Picture a protein surface that was greasy and strongly basic at once. Leucines, tyrosines, a proline and an isoleucine asked for snug, water-excluding contact, while lysines and arginines stood among them, each carrying a positive charge that wanted a partner. A binder that was all grease would have left those charges unanswered, and one that was all acid would have wasted the greasy ground. That was the problem posed by our target, an mRNA interferase from Paenibacillaceae, an enzyme that cuts messenger RNA.

The target chain, which may be one domain of the protein, read: MAQIIDWLQTERTIQRGELYLCDLPAERGSVQSKYRPVIILQNNTGNRHSPTTLIAPLTRQNKPLPTHVHLREGIAGLLYDSHVLCEQIRTIDKSCLAKYIGKIDFDTEEFRNIEKSILISLGFK

Against it we had a minibinder of 79 residues, which started as: QNRRPLSADEREDKDNIVQAFAAAEKRGDLSPAEQVALGAAIALRDGGFEDLRQAFFRFMARDSDRNRRRLLRAFLRNQ

In silico complex, binder last:
């Protein structure tokens, strides 16, 4: 009995604000995918029920834009200064998510800055 | 055996993988195959042998029994 139940495998329920290593699908014109950290942006009802989620990727490159949010190394398990590219929000299949890295709490300045940058990216003032 | 430097893209991928797997290792959240993959990524830090590099990235693309065995063999060969 335990063997059959355990075959369902414990699936991690992703949560908004979590960072994951992600195998990002190849962009059009490219044959190579890339592994990048991503932050989960979708609401948790969607995260529970949909096969897809919304993410923004992180990069170590610093290109200052109002839609980029700096995360200092050490935040949420990051080993490097990183920048959330909020203008590159995209839908991905959850199967693209690999290992959990950490979480940015909703009540932090970092998360508030991410929310602001998403609004800017979508044309809100 | 010849060691080849990782390309810039390979190095970035490897660094991102090491970051995530190191965090998972601290939580006890790595399978045995993934522990070998972390060891391989560390061994590739300054470049690596072609067989280890190929086995590592094939395993990361697809975790299958075949790729697990290839990774383990390449890792042990490159100790």

Nothing here was measured: the structures and the changes in binding were all computed.

In the starting model, the binder's first helix did most of the work. Its acids D9, E12 and D15 formed salt bridges with the target's K34, R36 and R60. The side chains of D13 and N16 hydrogen-bonded to the backbone of the target's Y35. I17 and A20 covered L21, with I17 also on Y35 and A20 on I101. Q19 sat on L78, L79 and Y80, and R27 reached Y100. Near the helix's end, F21, A24, D29 and E34 gathered around the target's K99. From the third helix, M60 added a contact with Y35.

We began with N to E at position 16, in the first helix. N16 hydrogen-bonded through its side chain to the backbone of the target's Y35 and packed against Y35 and P37. By the score, the mutant was far inferior to the starting design, which remained the best design so far. The model could no longer place E16 with confidence. Glutamate is longer than asparagine and charged, so it probably did not suit the same small space.

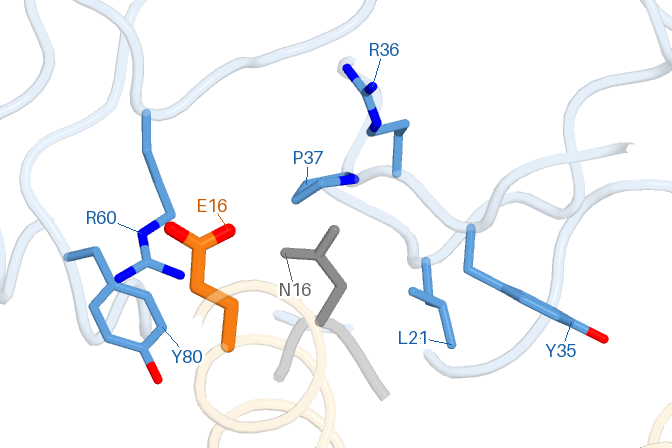
N to E at position 16, old side chain gray, new one orange, and target residues including Y35, R36 and P37 blue, with the mutant laid onto the earlier design's pose. Throughout, dashed lines are the polar contacts of just the one model drawn; the text counts only contacts that most of the models share.

The next mutant combined three edits: D to M at position 13, N to D at position 16, and F to D at position 49. D13, one turn before N16, also hydrogen-bonded to the backbone of Y35 and packed on that tyrosine; F49 lay in a loop with no steady target contact. Predicted binding was greatly reduced, and the edits were dropped. No trustworthy contacts came back for any of the three. Methionine's uncharged side chain is a poor stand-in for an acid that was hydrogen bonding, which may be part of the loss, but three edits cannot be untangled.

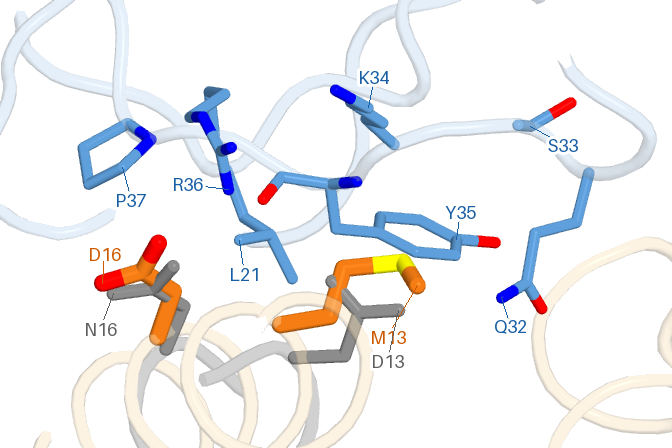
D to M at position 13 and N to D at position 16, near the target's K34, Y35, R36 and P37.

Then we moved along the helix, with Q to L at position 19 and F to L at position 21. Q19 packed on the target's L78, L79 and Y80 and hydrogen-bonded to the backbone of L79, while F21 lay against K99. The double mutant came out behind in the prediction, by a clear margin, and was not kept. Its pose was too uncertain to read. Leucine could offer grease to the target's leucines but not the side-chain hydrogen bond of glutamine, a plausible cost, though the edit at 21 may have contributed.

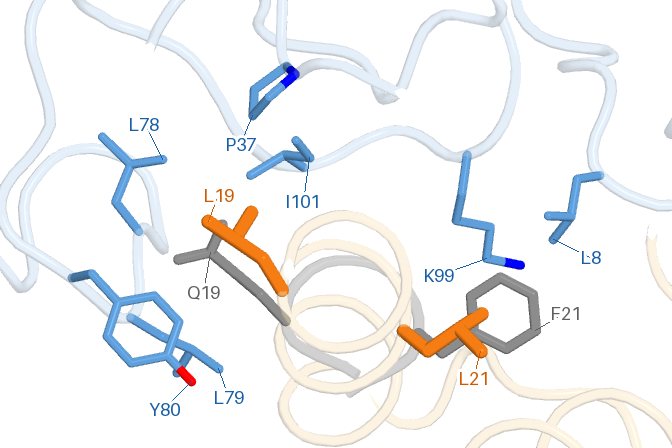
Q to L at position 19 and F to L at position 21, with the target's L78, L79, Y80 and K99.

Position 19 came up again, this time alone: Q to H. The glutamine still had its contacts with L78, L79 and Y80, and its bond to the backbone of L79. This edit was computed to be strongly unfavorable, so Q19 stayed. The model gave H19 no dependable placement. Histidine is polar too, so polarity by itself was evidently not enough; its ring has a different shape, and that may be what failed to fit.

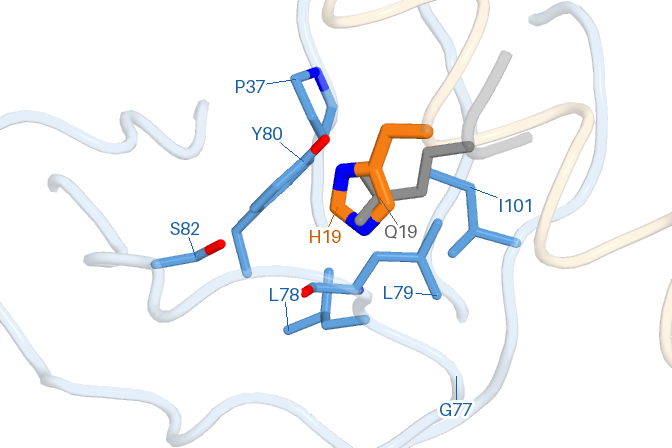
Q to H at position 19, with the target's G77, L78, L79 and Y80.

The next mutant changed three places at once: A to G at position 33, A to R at position 61, and R to E at position 73. Neither A33 nor R73 had a steady contact with the target, and A61, in the third helix, only grazed Y35. The mutant was superior by the score and became the best design so far, so all three edits were carried forward. R61 now brushed the target's Q32 as well as Y35, while G33 and E73 still touched nothing steadily. So small a change in contacts does not explain the gain, and we could not say which edit earned it.

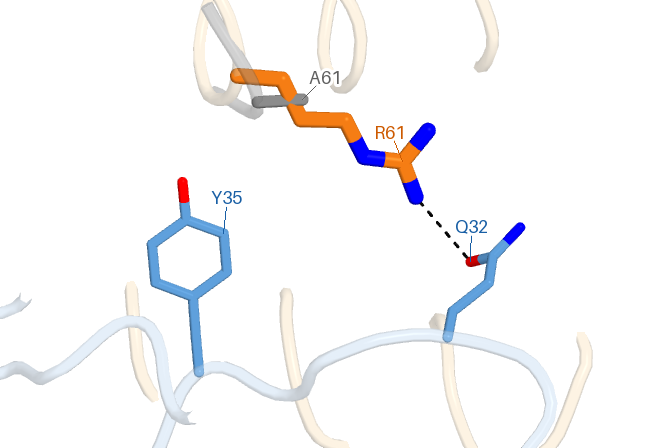
A to R at position 61, beside the target's Q32 and Y35.

On that new background came Q to F at position 19, together with F to L at position 21. Q19 still covered L78, L79 and Y80 and bonded to the backbone of L79; F21 still rested on K99. The pair was expected to reduce affinity severely, and the best design so far stood. Neither new residue could be placed reliably. Phenylalanine is greasy and bulky but cannot hydrogen-bond through its side chain, which probably hurt, though here again position 21 had changed too.

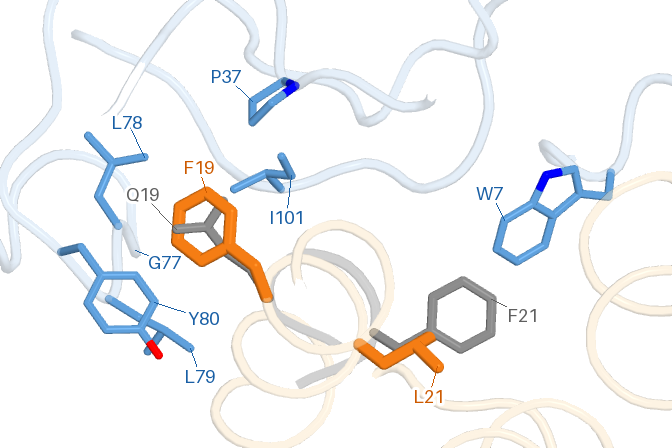
Q to F at position 19 and F to L at position 21, with the target's L78, L79 and Y80.

We returned to position 16 with N to D, joined by S to P at position 31. N16 was still bonded to the backbone of Y35 and packed on Y35 and P37, whereas S31, in a loop, had no steady target contact. The mutant came out far behind in the prediction and was set aside. Its contacts could not be read with any confidence. Aspartate is about the size of asparagine but swaps a neutral amide for a charge, which may have upset the contact with Y35; a proline can also stiffen a loop, so the blame stays shared.

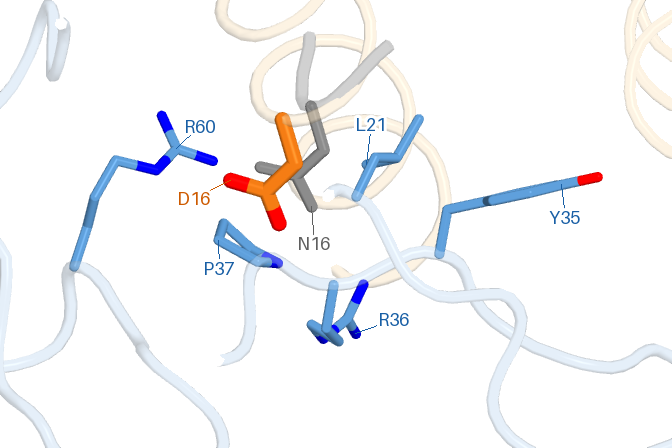
N to D at position 16, with the target's Y35, R36 and P37.

Next came L to M at position 30 and R to K at position 68. L30 lightly grazed the target's K99, and R68, in the fourth helix, had no steady contact. Predicted binding was reduced, plainly rather than drastically, and neither edit was kept. M30 lost the graze on K99, and K68 still touched nothing steadily. Yet elsewhere the binder's A20 and E34 now packed on K99, and D29 formed a salt bridge with it. More contact with that lysine came with a poorer score, so the contacts do not account for the result.

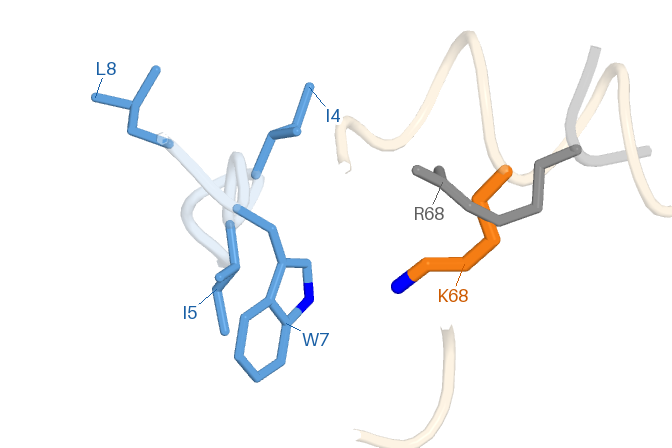
R to K at position 68, with the target's I4, I5, W7 and L8 as the nearest residues.

A single edit followed, I to M at position 17. I17 packed on L21 and Y35, right in the greasy part of the site. This mutant was inferior by the score, again by a clear margin, and the isoleucine was retained. M17 only skimmed L21 and lost Y35, although the binder's A20 picked up packing on K99. Methionine is greasy as well, but longer and more flexible, and probably filled this spot less well than the compact, branched isoleucine.

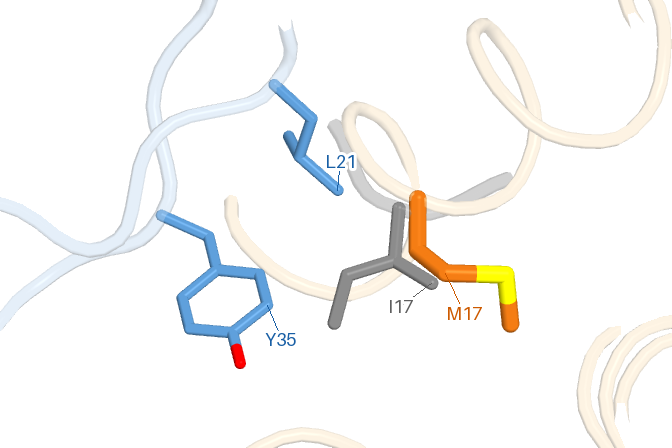
I to M at position 17, against the target's L21 and Y35.

Then both neighbors of Y35 changed together: D to E at position 13 and N to D at position 16. Each old side chain hydrogen-bonded to the backbone of Y35 and packed on that tyrosine, and N16 also covered P37. The pair was computed to be favorable, and the mutant became the best design so far, with E13 and D16 both carried forward. E13 kept the bond to the backbone of Y35 and now packed on K34 as well as Y35. D16 kept only P37, and the binder's F21 gained L21. The longer acid at 13 could reach toward a lysine, which likely helped, but the gain belonged to the pair.

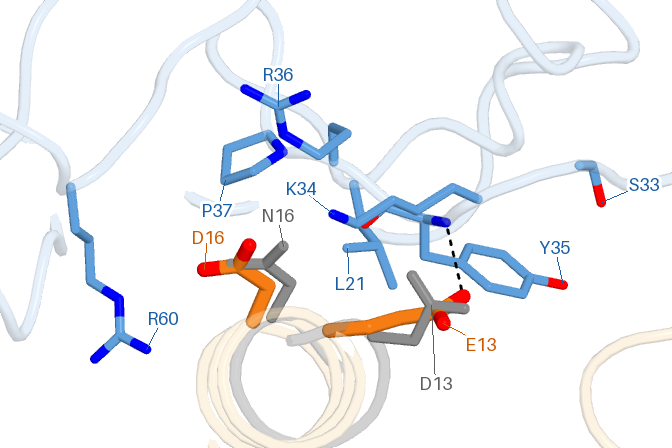
D to E at position 13 and N to D at position 16, with the target's K34, Y35, R36 and P37.

Out on the fourth helix, we tried R to D at position 68, where the arginine had no steady target contact. The mutant was expected to reduce affinity heavily, and R68 stayed. With D68, the model lost confidence in the whole arrangement. The edit reversed a charge, but the contacts offer no reason why that should matter so much here.

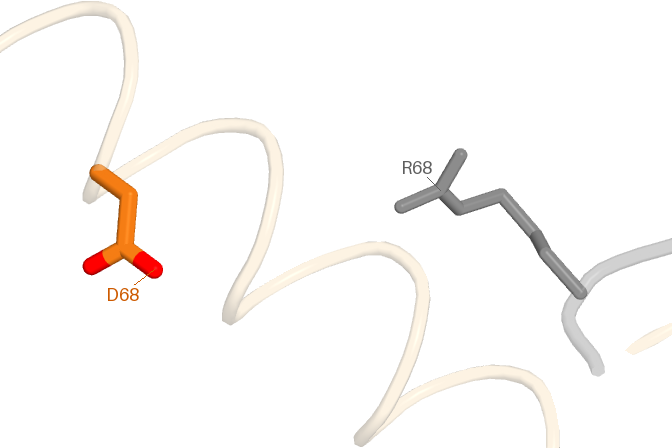
R to D at position 68, laid onto the earlier design's pose, with no target residue close enough to draw.

One residue along, the edit was R to E at position 69, another reversal of charge at a residue with no steady target contact. Predicted binding was improved, and E69 joined the best design so far. It too touched nothing on the target. Two neighboring charge reversals had gone opposite ways, and the contacts explain neither.

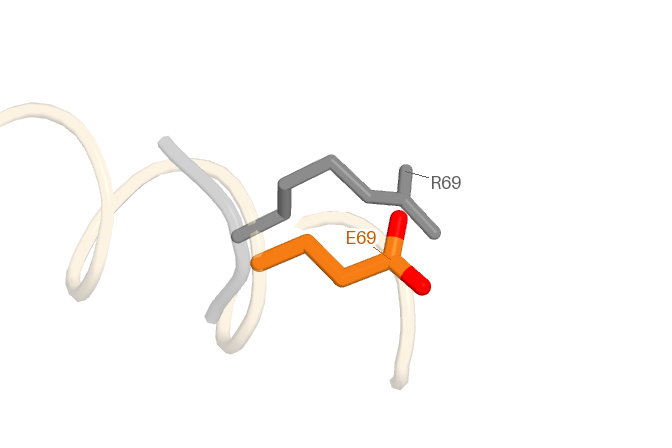
R to E at position 69, with no target residue close enough to draw.

The next mutant carried L to I at position 44 and R to A at position 61. L44, in the second helix, had no steady contact, while R61 by now lightly touched the target's Q32, S33, K34 and Y35. The mutant was far inferior by the score, so R61 and L44 were kept. A61 grazed only Y35, and I44 touched nothing steadily. Losing the long, charged arginine probably cost something, though L44I could have played a part.

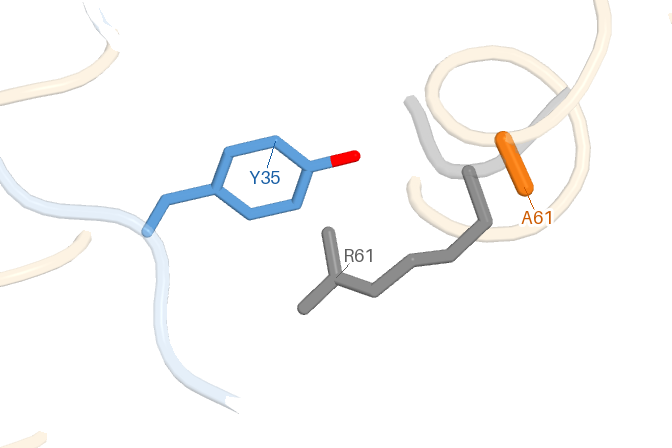
R to A at position 61, beside the target's Y35, with the old binder laid onto the new pose.

Position 13 was then tested alone, E to L. E13 packed on K34 and Y35 and bonded through its side chain to the backbone of Y35. Here the mutant fell far behind in the prediction, and the glutamate remained. L13 had no reliable placement. Leucine has neither a charge for the nearby lysine nor a side chain that can hydrogen-bond, which is the likeliest reason.

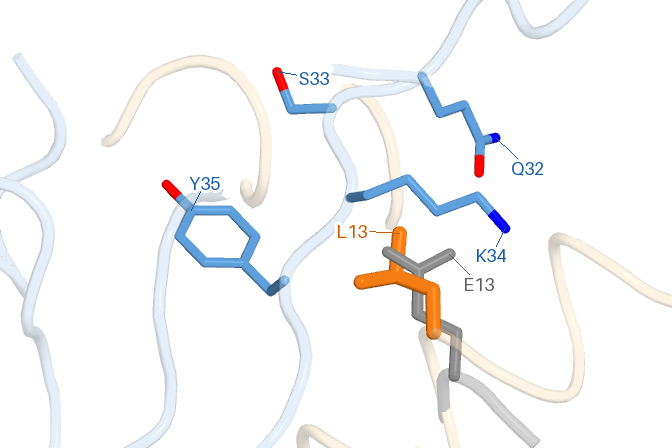
E to L at position 13, with the target's K34 and Y35.

Three edits came next: E to W at position 12, F to A at position 21, and D to P at position 29. E12 held a salt bridge with the target's R36, F21 packed on L21 and K99, and the backbone of D29 hydrogen-bonded to K99. Together they were computed to be highly unfavorable, and none was kept. The new contacts could not be trusted. Tryptophan carries no charge to pair with R36, a probable part of the cost, but each edit struck a working contact and none was isolated.

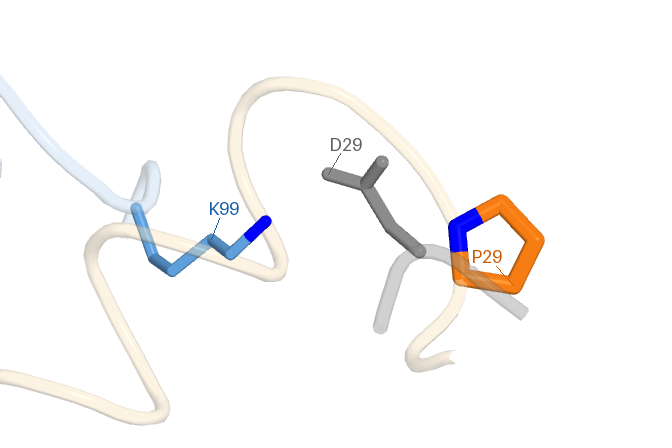
D to P at position 29, near the target's K99, laid onto the earlier design's pose.

Another pair touched the acids of the first helix: E to M at position 13 and D to E at position 15. E13 kept its hold on K34 and Y35, and D15 made a salt bridge with R60 while packing on Y80. Predicted binding was sharply reduced, and both acids stayed as they were. No clear pose emerged. M13 gave up the charge near K34, which probably hurt; E15 kept its charge but was longer, and its share is unknown.

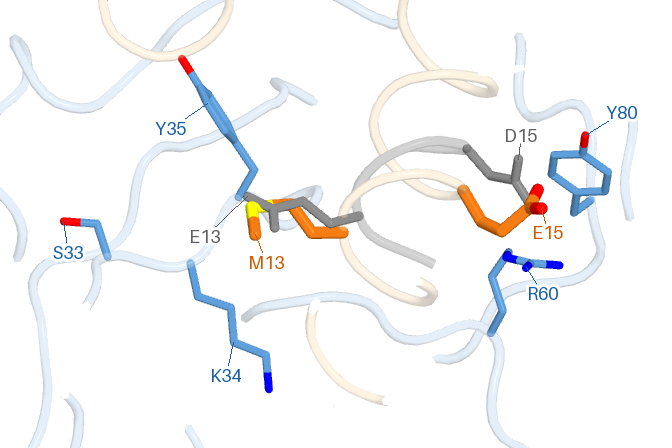
E to M at position 13 and D to E at position 15, with the target's K34, Y35, R60 and Y80.

The following mutant held D to T at position 16, I to L at position 17, and R to E at position 61. D16 packed on P37, I17 on L21 and Y35, and R61 lightly touched Q32, S33, K34 and Y35. By the score it was much inferior, and the best design so far was unchanged. None of the three could be placed with assurance. Threonine removed a negative charge from a basic neighborhood, one possible cause among three edits.

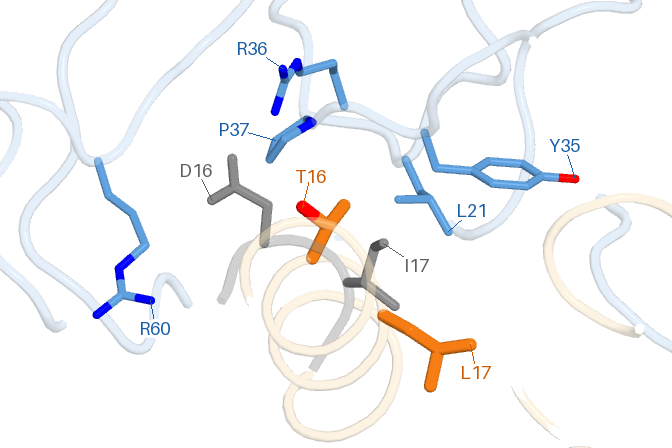
D to T at position 16 and I to L at position 17, with the target's L21, Y35, R36 and P37.

Then came K to F at position 14, in the first helix, where the lysine had no steady target contact. The mutant was expected to enhance affinity, and F14 was taken into the best design so far. F14 itself still made no steady contact, but elsewhere the binder's F57 now packed on Y35 and R61 hydrogen-bonded to S33. Removing a positive charge near a basic site may have helped, though the contacts do not show how this edit brought the others about.

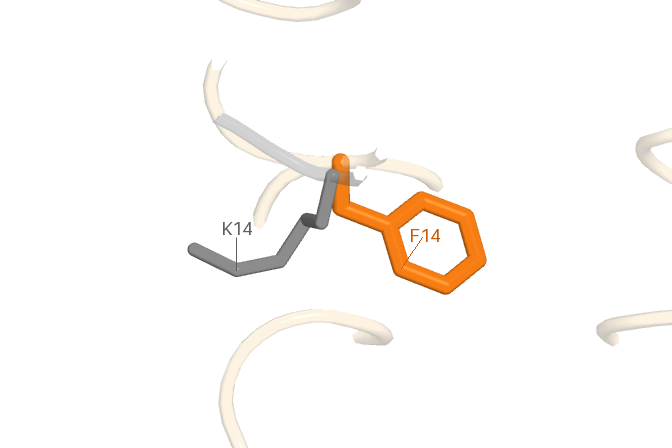
K to F at position 14, with no target residue close enough to draw.

That mutant was the overall best, and it was predicted to be far superior to the start. It carried G33, R61, E73, E13, D16, E69 and F14, and its full sequence was: QNRRPLSADEREEFDDIVQAFAAAEKRGDLSPGEQVALGAAIALRDGGFEDLRQAFFRFMRRDSDRNRERLLEAFLRNQ

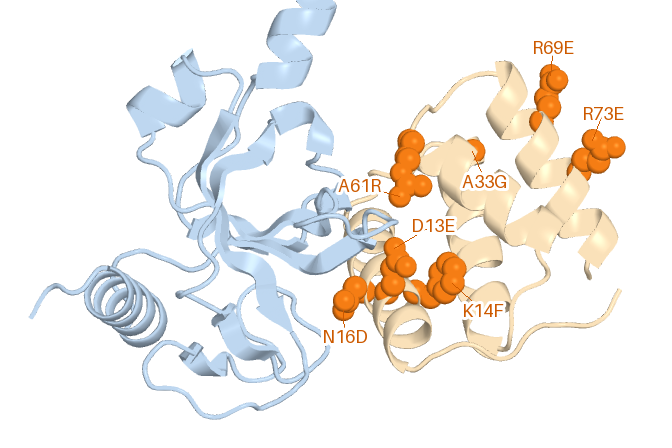
The whole final complex, target pale blue and binder pale orange, with the side chains that differ from the start shown as orange spheres.

So what did this target want from a binder? The predictions favored a first helix that mixed acids with a few well-fitted neutral residues. D9, E12, D15 and D16 paired with the target's K34, R36, R60 and R36 again in the final model, and E34 paired with K99. D9 and E34 were never varied, so their value rests on the contacts alone.

Position 13 favored an acid that could hydrogen-bond to the backbone of Y35. Leucine there was strongly unfavorable by itself, and methionine appeared in two poor mutants, though always with other edits. Position 16 depended on its company: aspartate was favored alongside E13 but not in two other combinations, and glutamate failed alone in the original setting.

Position 17 favored isoleucine over methionine. Position 19 favored glutamine, which joined packing on L78, L79 and Y80 to a hydrogen bond with L79; histidine did poorly alone, as did leucine and phenylalanine when paired with F21L. Position 61 seemed to favor arginine, which in the final model bridged to the target's D23, but every test of it included other edits.

The predictions advised against trading the first helix's polar contacts for plain grease, and against assuming that similar chemistry means a similar fit. They also advised care away from the interface, where changes at 14, 68 and 69 shifted the score for reasons the contacts did not reveal. Whether any of these designs truly binds remained unknown.